# Shaping a minibinder against a Helicobacter pylori PBECR2 domain

A methionine sits on one helix of this target, offering a flexible, greasy side chain between an aspartate and a glutamate. The target is the PBECR2 nuclease fold domain-containing protein of Helicobacter pylori, and the binder was a 74-residue, three-helix minibinder. Every structure and every verdict on binding here was computed rather than measured.

Target sequence: IYDFTHYLLMANREPSENNTALNRLIQAIKDMQKESAKVKEVSKKSAEESEKGIEERAFKVIGDKEAFFKELNAIKPMQLPREIDTDSFLNALNGVKNKENFIKHLKSKPDSKHRLAYLHLVEPTLKDPDITLIFKDQGKEVKKEHIKAFQGDPKTIYYFLVTQDNDNKLITGLRISENYLKSEIDKADIIHSFIPQDS

Starting binder: SPLELSAEEMEAAFRFGERVYERDPSPAARRGFEILAGLRRDLRRETDPRRRAGYSIGGALLYAAFAEIDRALN

The predicted pose of the binder on its target:
């Protein structure tokens, strides 16, 4: 980083202005690194200390998977939103850049009819999941899996949405069984639970 | 260099920084986002390859810093 920064300084130098701009950039990055550490510490303290609050999307990091399986019964299924067609889906989720490729991917699956029938569940699952599973390879996050429960007839529907690139990229989505969900929970490196807890 | 951003990558970095700043509107994130916005503007108007490379690299560094905050928020 310093060697590259030095090279950049030599390449783009205007005497006084480039030095000042570069120093501001370096200081801003240092301050943002401190902010990252502060946010991490505040998040830990909020999870440990019950403060009053309007919890916008409070979650718990799960350490005991076996105990967590018992908490799955506490999920309150959302009422099914209105079904949407492919065109409506493509006009939604403005922050996601690969929606056309996502649809193409779903269409390529042997069970494509069932996957396409649940497009209306994608946005609620992405924006307001009940569980988020994070998977790492060699210390790097390789994917997230978001799960949300919906009111089905007669059984709860668990919608399962796989994302990459910090949710900018939708990889696949489908309805899963509770056993499939438990299997994925067991494999996850980090588990975020958004299931309401007793205060 | 592996830290240089294309014009499209700079736009993506700007949008990412904006989303992170909306979630963490701290003084540090604000300052970082203001610098990123400036680099994006300068890159769009600059024709000198050396200056363009500088703006692009600055954008990549800020993108990485925003990614650190984003990971901490998650």
């Amino acid at each position: 980083i310093y060697d590259f920064t030095h090279y950049l300084l030599m390449a783009n130098r205007e005497p006084s202005e480039n030095n000042t701009a570069l120093n501001r950039l370096i200081q801003a990055i240092k301050d943002m690194q401190k902010e990252s550490a502060k946010v991490k510490e505040v998040s830990k303290k909020s999870a440990e200390e019950s403060e009053k609050g309007i919890e916008e999307r409070a979650f718990k990091v799960i350490g005991d998977k076996e105990a967590f399986f018992k908490e799955l019964n506490a999920i309150k299924p959302m009422q099914l939103p209105r079904e949407i067609d492919t065109d409506s889906f493509l006009n939604a989720l403005n922050g996601v850049k690969n929606k056309e490729n996502f649809i193409k991917h779903l269409k390529s699956k042997p069970d494509s009819k069932h996957r396409l029938a649940y497009l209306h569940l994608v946005e609620p699952t992405l924006k307001d999941p009940d569980i988020t599973l994070i998977f790492k390879d060699q210390g790097k996050e390789v994917k997230k899996e978001h799960i949300k429960a919906f009111q089905g007839d007669p059984k709860t529907i668990y919608y399962f949405l796989v994302t990459q690139d910090n949710d900018n990229k939708l990889i696949t989505g489908l309805r899963i069984s509770e056993n499939y969900l438990k299997s994925e929970i067991d494999k996850a490196d980090i588990i975020h639970s958004f299931i309401p807890q007793d205060s | 260099s592996p830290l240089e951003l294309s014009a499209e990558e700079m736009e993506a970095a700007f949008r990412f920084g904006e989303r992170v700043y909306e979630r963490d509107p701290s003084p540090a994130a604000r300052r970082g986002f203001e610098i990123l916005a400036g680099l994006r503007r300068d890159l769009r108007r600059e024709t000198d390859p050396r200056r363009r490379a500088g703006y692009s690299i600055g954008g990549a560094l800020l993108y990485a810093a925003f990614a650190e905050i984003d990971r901490a928020l998650n």

At the outset, the binder's second and third helices gathered around that methionine, target Met32. A script chose the swaps, and each mutant was built from and compared with the working design, the best one so far. Swaps always refer to the binder.

## 1. Asp24Met/Ile35Leu/Ile57Met

Asp24 lay in a loop beside the like-charged target Glu35. Ile35 touched target Leu25, and Ile57 met target Phe4 and Leu8. What these swaps did, basically, was reduce predicted binding. The mutant could not be placed reliably, and any relief of charge repulsion may have been outweighed by reshaping two hydrophobic contacts.

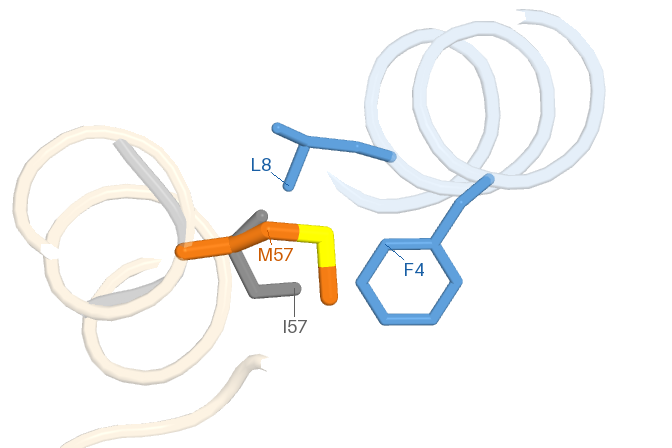
Ile57Met overlaid on the earlier pose near target Phe4 and Leu8, with the old side chain gray, the new one orange and target residues blue. Throughout, dashed lines are the polar contacts of just the one model drawn; the discussion ignores those that don't recur across predictions.

## 2. Leu62Phe/Tyr63Trp/Leu73Ile

On the third helix, Leu62 rested against target Leu25 and Leu73 against target Val39, while Tyr63 had no consistent partner. For this mutant, expected binding was weaker than the working design's. No dependable pose emerged, perhaps because the larger rings crowded the helix.

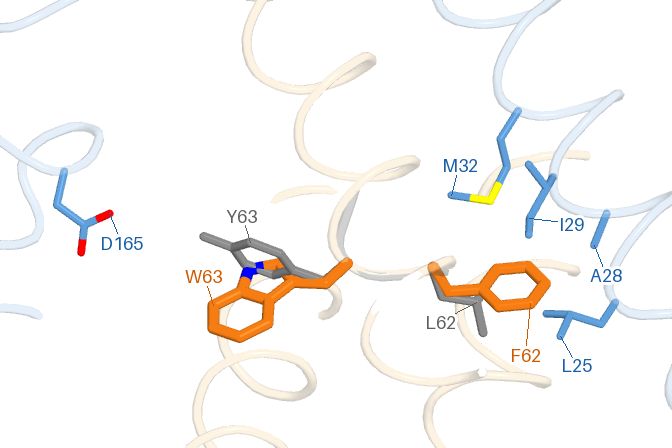
Leu62Phe/Tyr63Trp overlaid on the earlier pose near target Leu25, Ile29 and Met32.

## 3. Asp24Arg/Gly32Ile/Leu61Tyr

Asp24 neighbored target Glu35, Gly32 grazed target Met32, and Leu61 contacted target Ile29. Predicted binding deteriorated sharply, and the placement became uncertain. Arginine should in principle suit a nearby glutamate, so I suspect the bulk added at the other two positions.

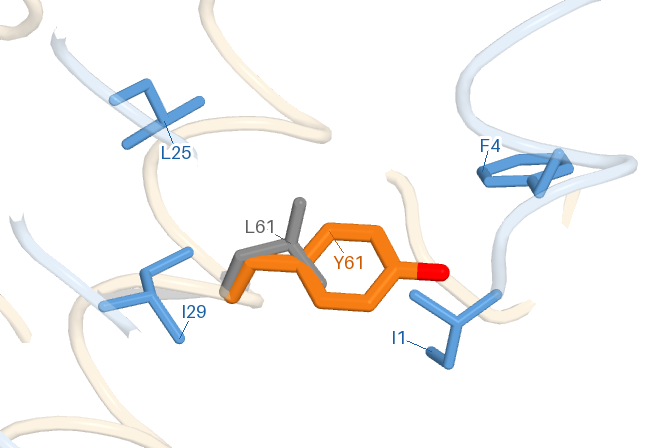
Leu61Tyr overlaid on the earlier pose near target Phe4, Leu25 and Ile29.

## 4. Glu68Gly/Ala72Leu

Glu68 hydrogen-bonded through its backbone to target Ser36, and Ala72 nestled against target Ser36, Val39 and Lys40. The pair lowered predicted binding and left no trustworthy pose. Glycine tends to loosen a helix, and leucine may not have fitted the alanine's space.

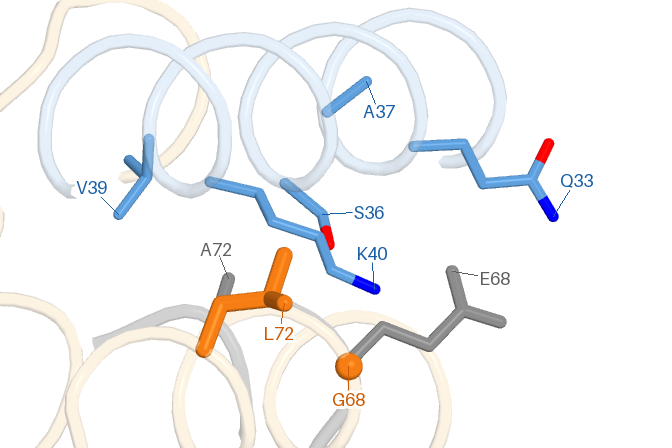
Ala72Leu/Glu68Gly overlaid on the earlier pose near target Ser36, Val39 and Lys40.

## 5. Leu62Tyr/Ile69Phe

Leu62 touched target Leu25, while Ile69 spanned target Met32, Glu35 and Ser36. Here we would expect much weaker binding than the working design's. The complex was poorly defined; rigid rings probably fitted this helical surface less well than the aliphatic side chains had.

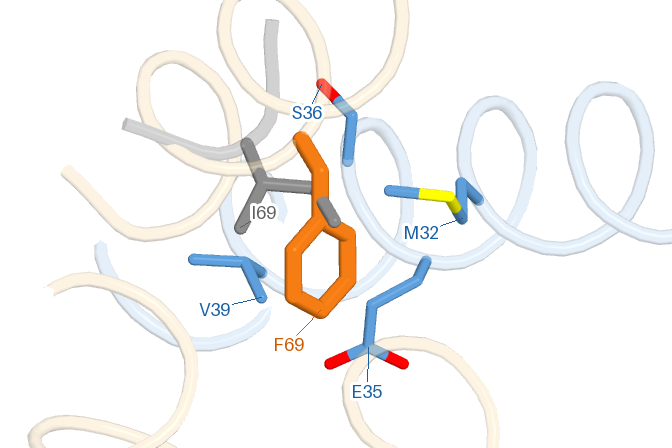
Ile69Phe overlaid on the earlier pose near target Met32, Glu35 and Ser36.

## 6. Ile35Val/Glu68Tyr

Ile35 leaned on target Leu25, and Glu68 made its backbone bond to target Ser36. Modelled binding fell, with no clear docking arrangement. Valine may have been too short to hold the leucine, although the tyrosine could equally have been responsible.

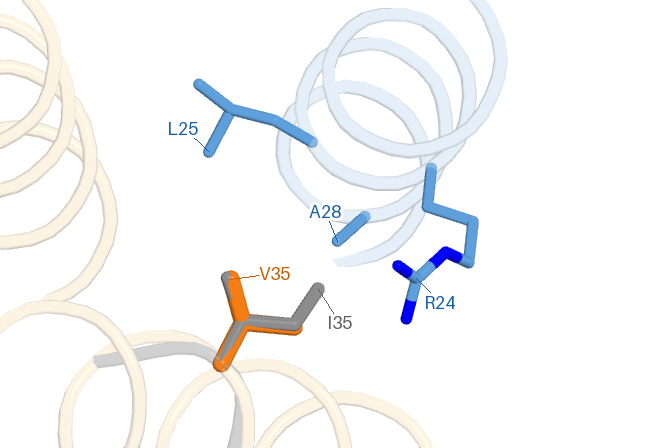
Ile35Val overlaid on the earlier pose near target Arg24, Leu25 and Ala28.

## 7. Ala28Met/Arg31Glu

On the second helix, Ala28 was tucked against target Asp31, Met32 and Glu35. Arg31 touched target Gln27 and Ala28 and formed a salt bridge with target Asp31. These swaps reduced predicted binding, and the pose was unreliable. Plausibly the methionine was too large, or the glutamate was repelled by the aspartate.

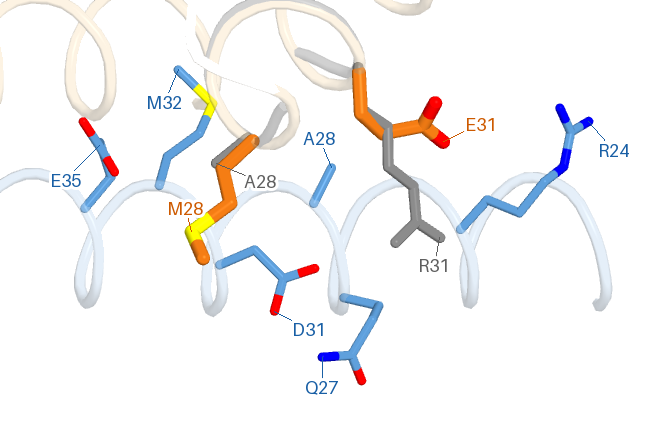
Ala28Met/Arg31Glu overlaid on the earlier pose near target Asp31, Met32 and Glu35.

## 8. Leu3Tyr/Phe16Tyr

Leu3, near the N-terminus, touched target Phe4, whereas Phe16 had no regular contact. Expected binding was on par with the working design's. Neither tyrosine engaged the target consistently, which suggests that the Leu3 contact contributed little. The swaps were not kept.

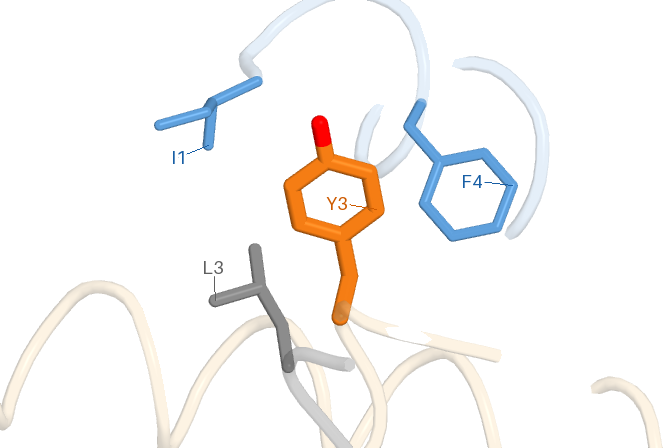
Leu3Tyr with target Ile1 and Phe4.

## 9. Arg19Met/Asp24Gln/Arg31His

Arg19 had no stable partner, Asp24 sat by target Glu35, and Arg31 paired with target Asp31. Predicted binding declined, and no convincing pose was found, so the contacts offered no explanation. Asp24 had now been replaced three ways without benefit, though never on its own.

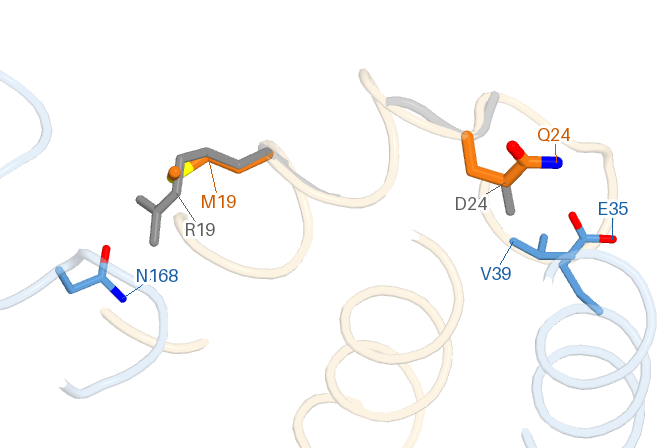
Asp24Gln/Arg19Met overlaid on the earlier pose near target Glu35, Val39 and Asn168.

## 10. Arg50Met/Phe66Glu

Arg50 touched target Ala11, and Phe66 lay against target Met32. The effect was a large drop in predicted binding, with the binder's position left in doubt. My suspicion falls on the glutamate, since burying a charge against methionine is costly.

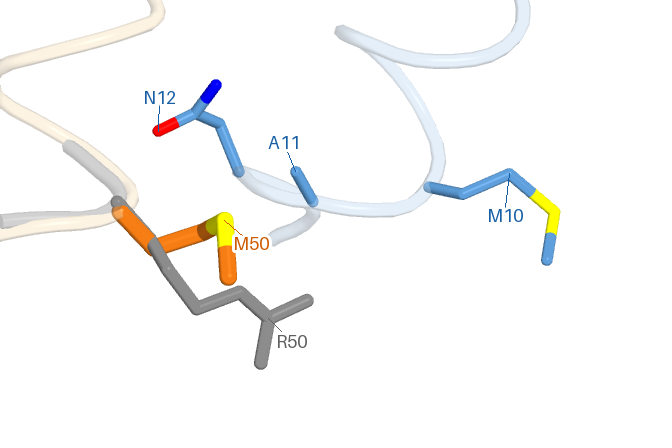
Arg50Met overlaid on the earlier pose near target Met10, Ala11 and Asn12.

## 11. Arg31Asn/Tyr63Lys

Arg31 held its salt bridge to target Asp31, and Tyr63 made no lasting contact. For this mutant, expected binding was stronger, and it became the working design.

The pose shifted. Asn31 only brushed target Ala28, and Lys63 found no partner, so these contacts did not explain the gain. Shortening the arginine may have let the binder settle differently, but histidine and glutamate there had brought no gain in other combinations, and the lysine's part was not separated.

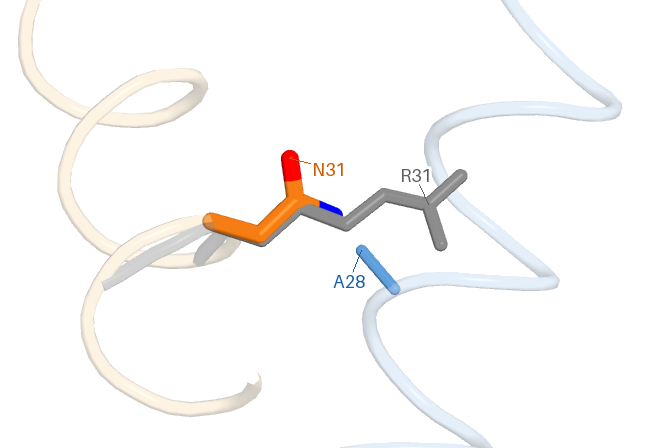
Arg31Asn near target Ala28, with the old binder overlaid on the new pose.

## 12. Ser1Tyr/Ala28Met

Ser1 had no consistent contact, while Ala28 still sat against target Asp31, Met32 and Glu35. Predicted binding deteriorated severely, and the pose lost definition. Both mutants carrying Ala28Met had now lost ground, pointing to a shortage of room there without proving it.

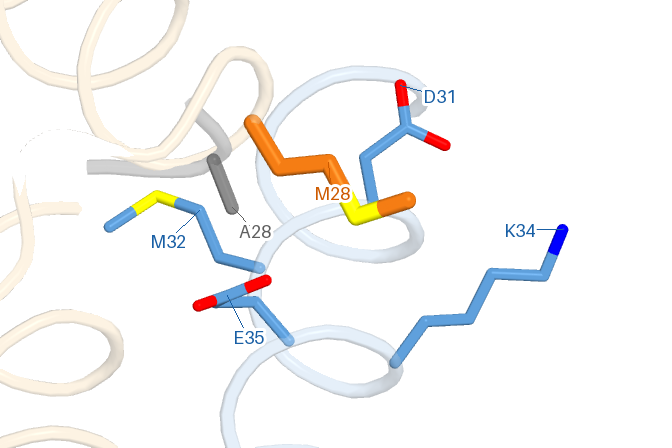
Ala28Met with target Asp31, Met32 and Glu35.

## 13. Glu22Ile/Arg41Lys

In the shifted pose, Glu22 on the first helix touched target Phe59 and Lys60 and hydrogen-bonded to the backbone of target Val61. Arg41 had no regular partner. The swaps left predicted binding about as it was and were not kept. Neither new residue made a persistent contact, so Glu22's interactions seemed dispensable at this stage.

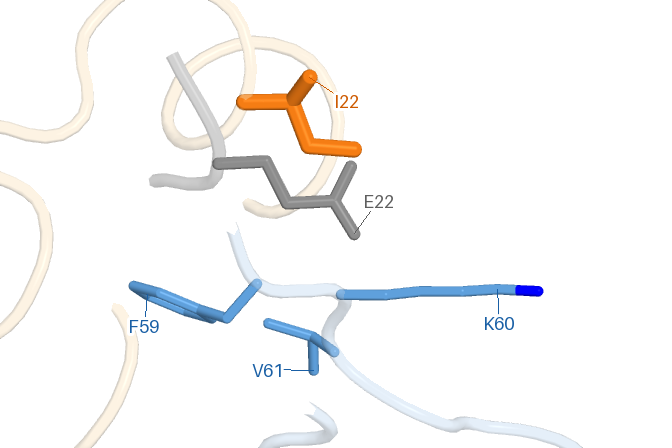
Glu22Ile with target Phe59, Lys60 and Val61.

## 14. Pro25His/Asn31Ala/Ala65Val

Pro25 rested on target Glu56 and Phe59, Asn31 skimmed target Ala28, and Ala65 touched target Met32. Expected binding was far weaker than the working design's, with no credible pose. Losing proline may have relaxed the loop, and a branched valine may have crowded the methionine.

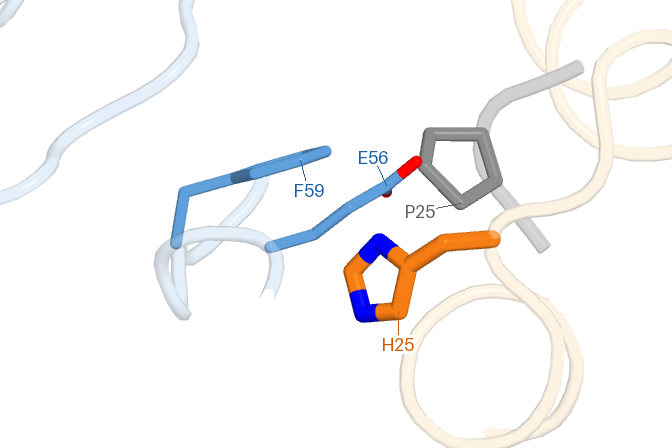
Pro25His with target Glu56 and Phe59.

## 15. Ala53Thr/Glu68Gln

Ala53 had no steady partner, and Glu68 retained its backbone bond to target Ser36. Modelled binding held steady, and the working design was unchanged. Thr53 touched and hydrogen-bonded to target Tyr7, while Gln68 only grazed target Gln33 and Ser36. A gain may have offset a loss, or neither mattered much.

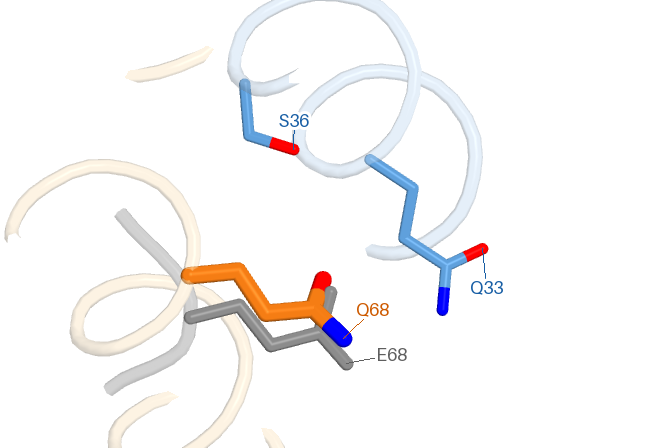
Glu68Gln with target Gln33 and Ser36.

## 16. Pro27Lys/Arg30Ile/Glu68Asn

Pro27 made no regular contact, and Glu68 bonded to target Ser36. Arg30 formed a salt bridge with target Glu141, close to the like-charged target Lys144. Together the swaps cut predicted binding drastically and left the pose unresolved. Losing the bridge was a plausible cause, though proline also suits the start of a helix and asparagine is a poor helix former.

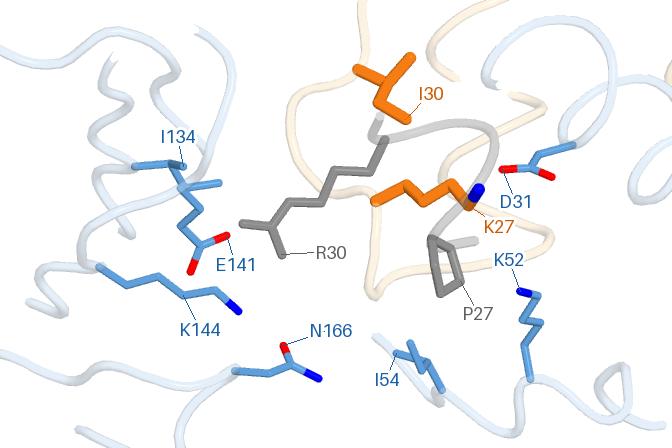
Arg30Ile/Pro27Lys overlaid on the earlier pose near target Ile134, Glu141 and Lys144.

## 17. Glu18Gln/Ala37Ile/Arg50Glu

Glu18 touched target Val61, while Ala37 and, by now, Arg50 had no stable contacts. For this mutant, expected binding was much stronger, and it became the working design.

The pose moved again. Gln18 stayed against target Val61 and added a hydrogen bond to its backbone. Ile37 lightly touched target Asp189 and Ile190, and Glu50 brushed target Thr5. Elsewhere, Glu22 gained a salt bridge to target Lys60 and contact with target Val61, and Arg30 settled against target Ile134. An amide can donate a hydrogen bond where a carboxylate cannot, which may have helped secure this loop, but no swap was tested alone.

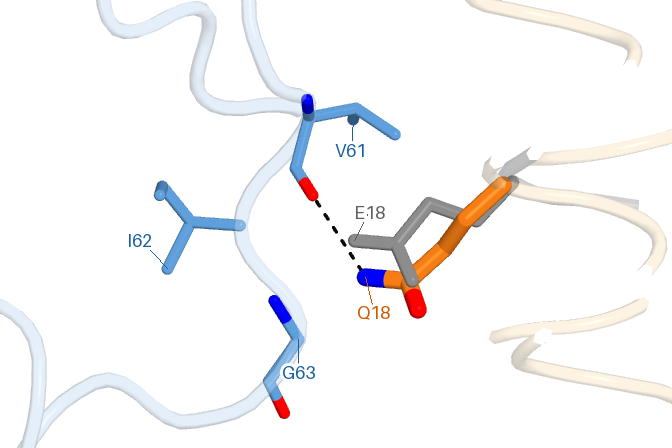
Glu18Gln with target Val61, Ile62 and Gly63.

## 18. Glu34Leu/Leu73Ile

Glu34 formed a salt bridge with target Arg24 and lay against target Lys136, near the like-charged target Asp189. Leu73 touched target Val39. Predicted binding deteriorated greatly.

Leu34 contacted target Lys136, Asp189 and Ile190 but could not make the bridge, and Ile73 scarcely reached target Val39. Phe33 picked up target Ile190 and Glu50 picked up target Met10, while Ile35 lost target Arg24, and both Phe14 and Arg40 lost target Gly63. This charged pocket probably preferred the acid, although Leu73Ile had also appeared in an earlier losing mutant.

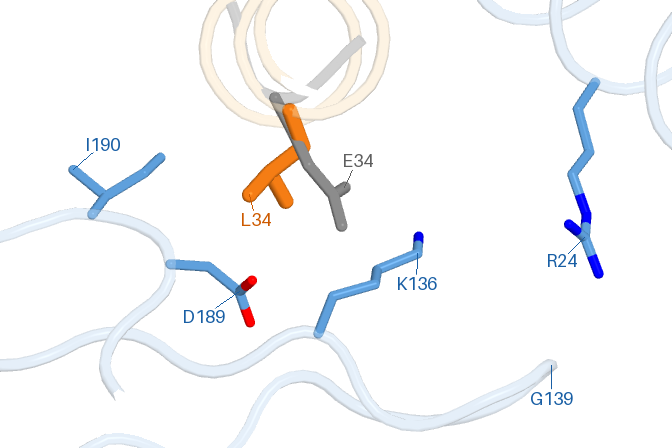
Glu34Leu with target Arg24, Lys136 and Asp189.

## What the target wants

The best design was mutant 17, carrying Glu18Gln/Arg31Asn/Ala37Ile/Arg50Glu/Tyr63Lys. Its predicted binding was far better than the starting binder's, and its interface was modelled with confidence.

Final binder: SPLELSAEEMEAAFRFGQRVYERDPSPAARNGFEILIGLRRDLRRETDPERRAGYSIGGALLKAAFAEIDRALN

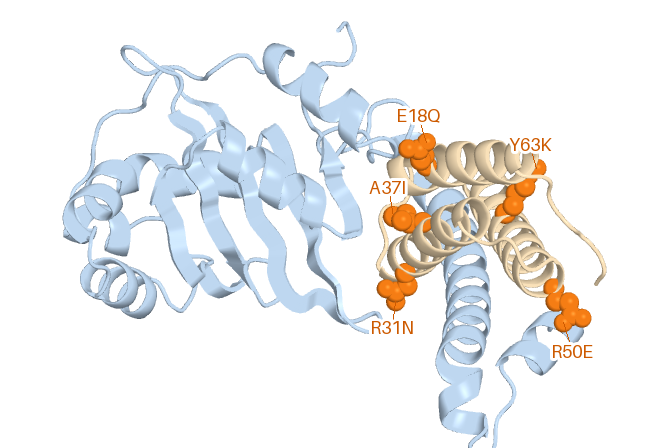
The final complex, with the target pale blue, the binder pale orange and side chains that differ from the start as orange spheres.

Because swaps always came in groups, preferences at single positions remain inferences. Along the target helix bearing Leu25, Ile29, Met32 and Val39, the predictions favor a close hydrophobic fit. That means alanine at binder positions 28, 65 and 72, aliphatic side chains at Ile35, Leu61, Leu62, Ile69 and Leu73, and Phe66 against the methionine.

At the target loop from Phe59 to Gly63, they favor hydrogen bonds to the backbone, supplied by binder Gln18, Arg40 and the seemingly more expendable Glu22. Binder Phe14, Tyr21, Pro25 and Phe33 added packing there, and Tyr21 also hydrogen-bonded to target His192.

Around the target's strands they favor polar partners: binder Arg30 for target Glu141, Asn31 hydrogen-bonded to target Lys136, and Glu34 beside that lysine, bridging to target Arg24.

The predictions argue against enlarging the close-fitting alanines, putting rings in place of the aliphatic contacts, placing a charge against target Met32, or trading the salt bridges of binder Arg30 and Glu34 for hydrophobic side chains. Nor do they reward removing every like-charge pair, since binder Asp24 remained beside target Glu35 in the best design.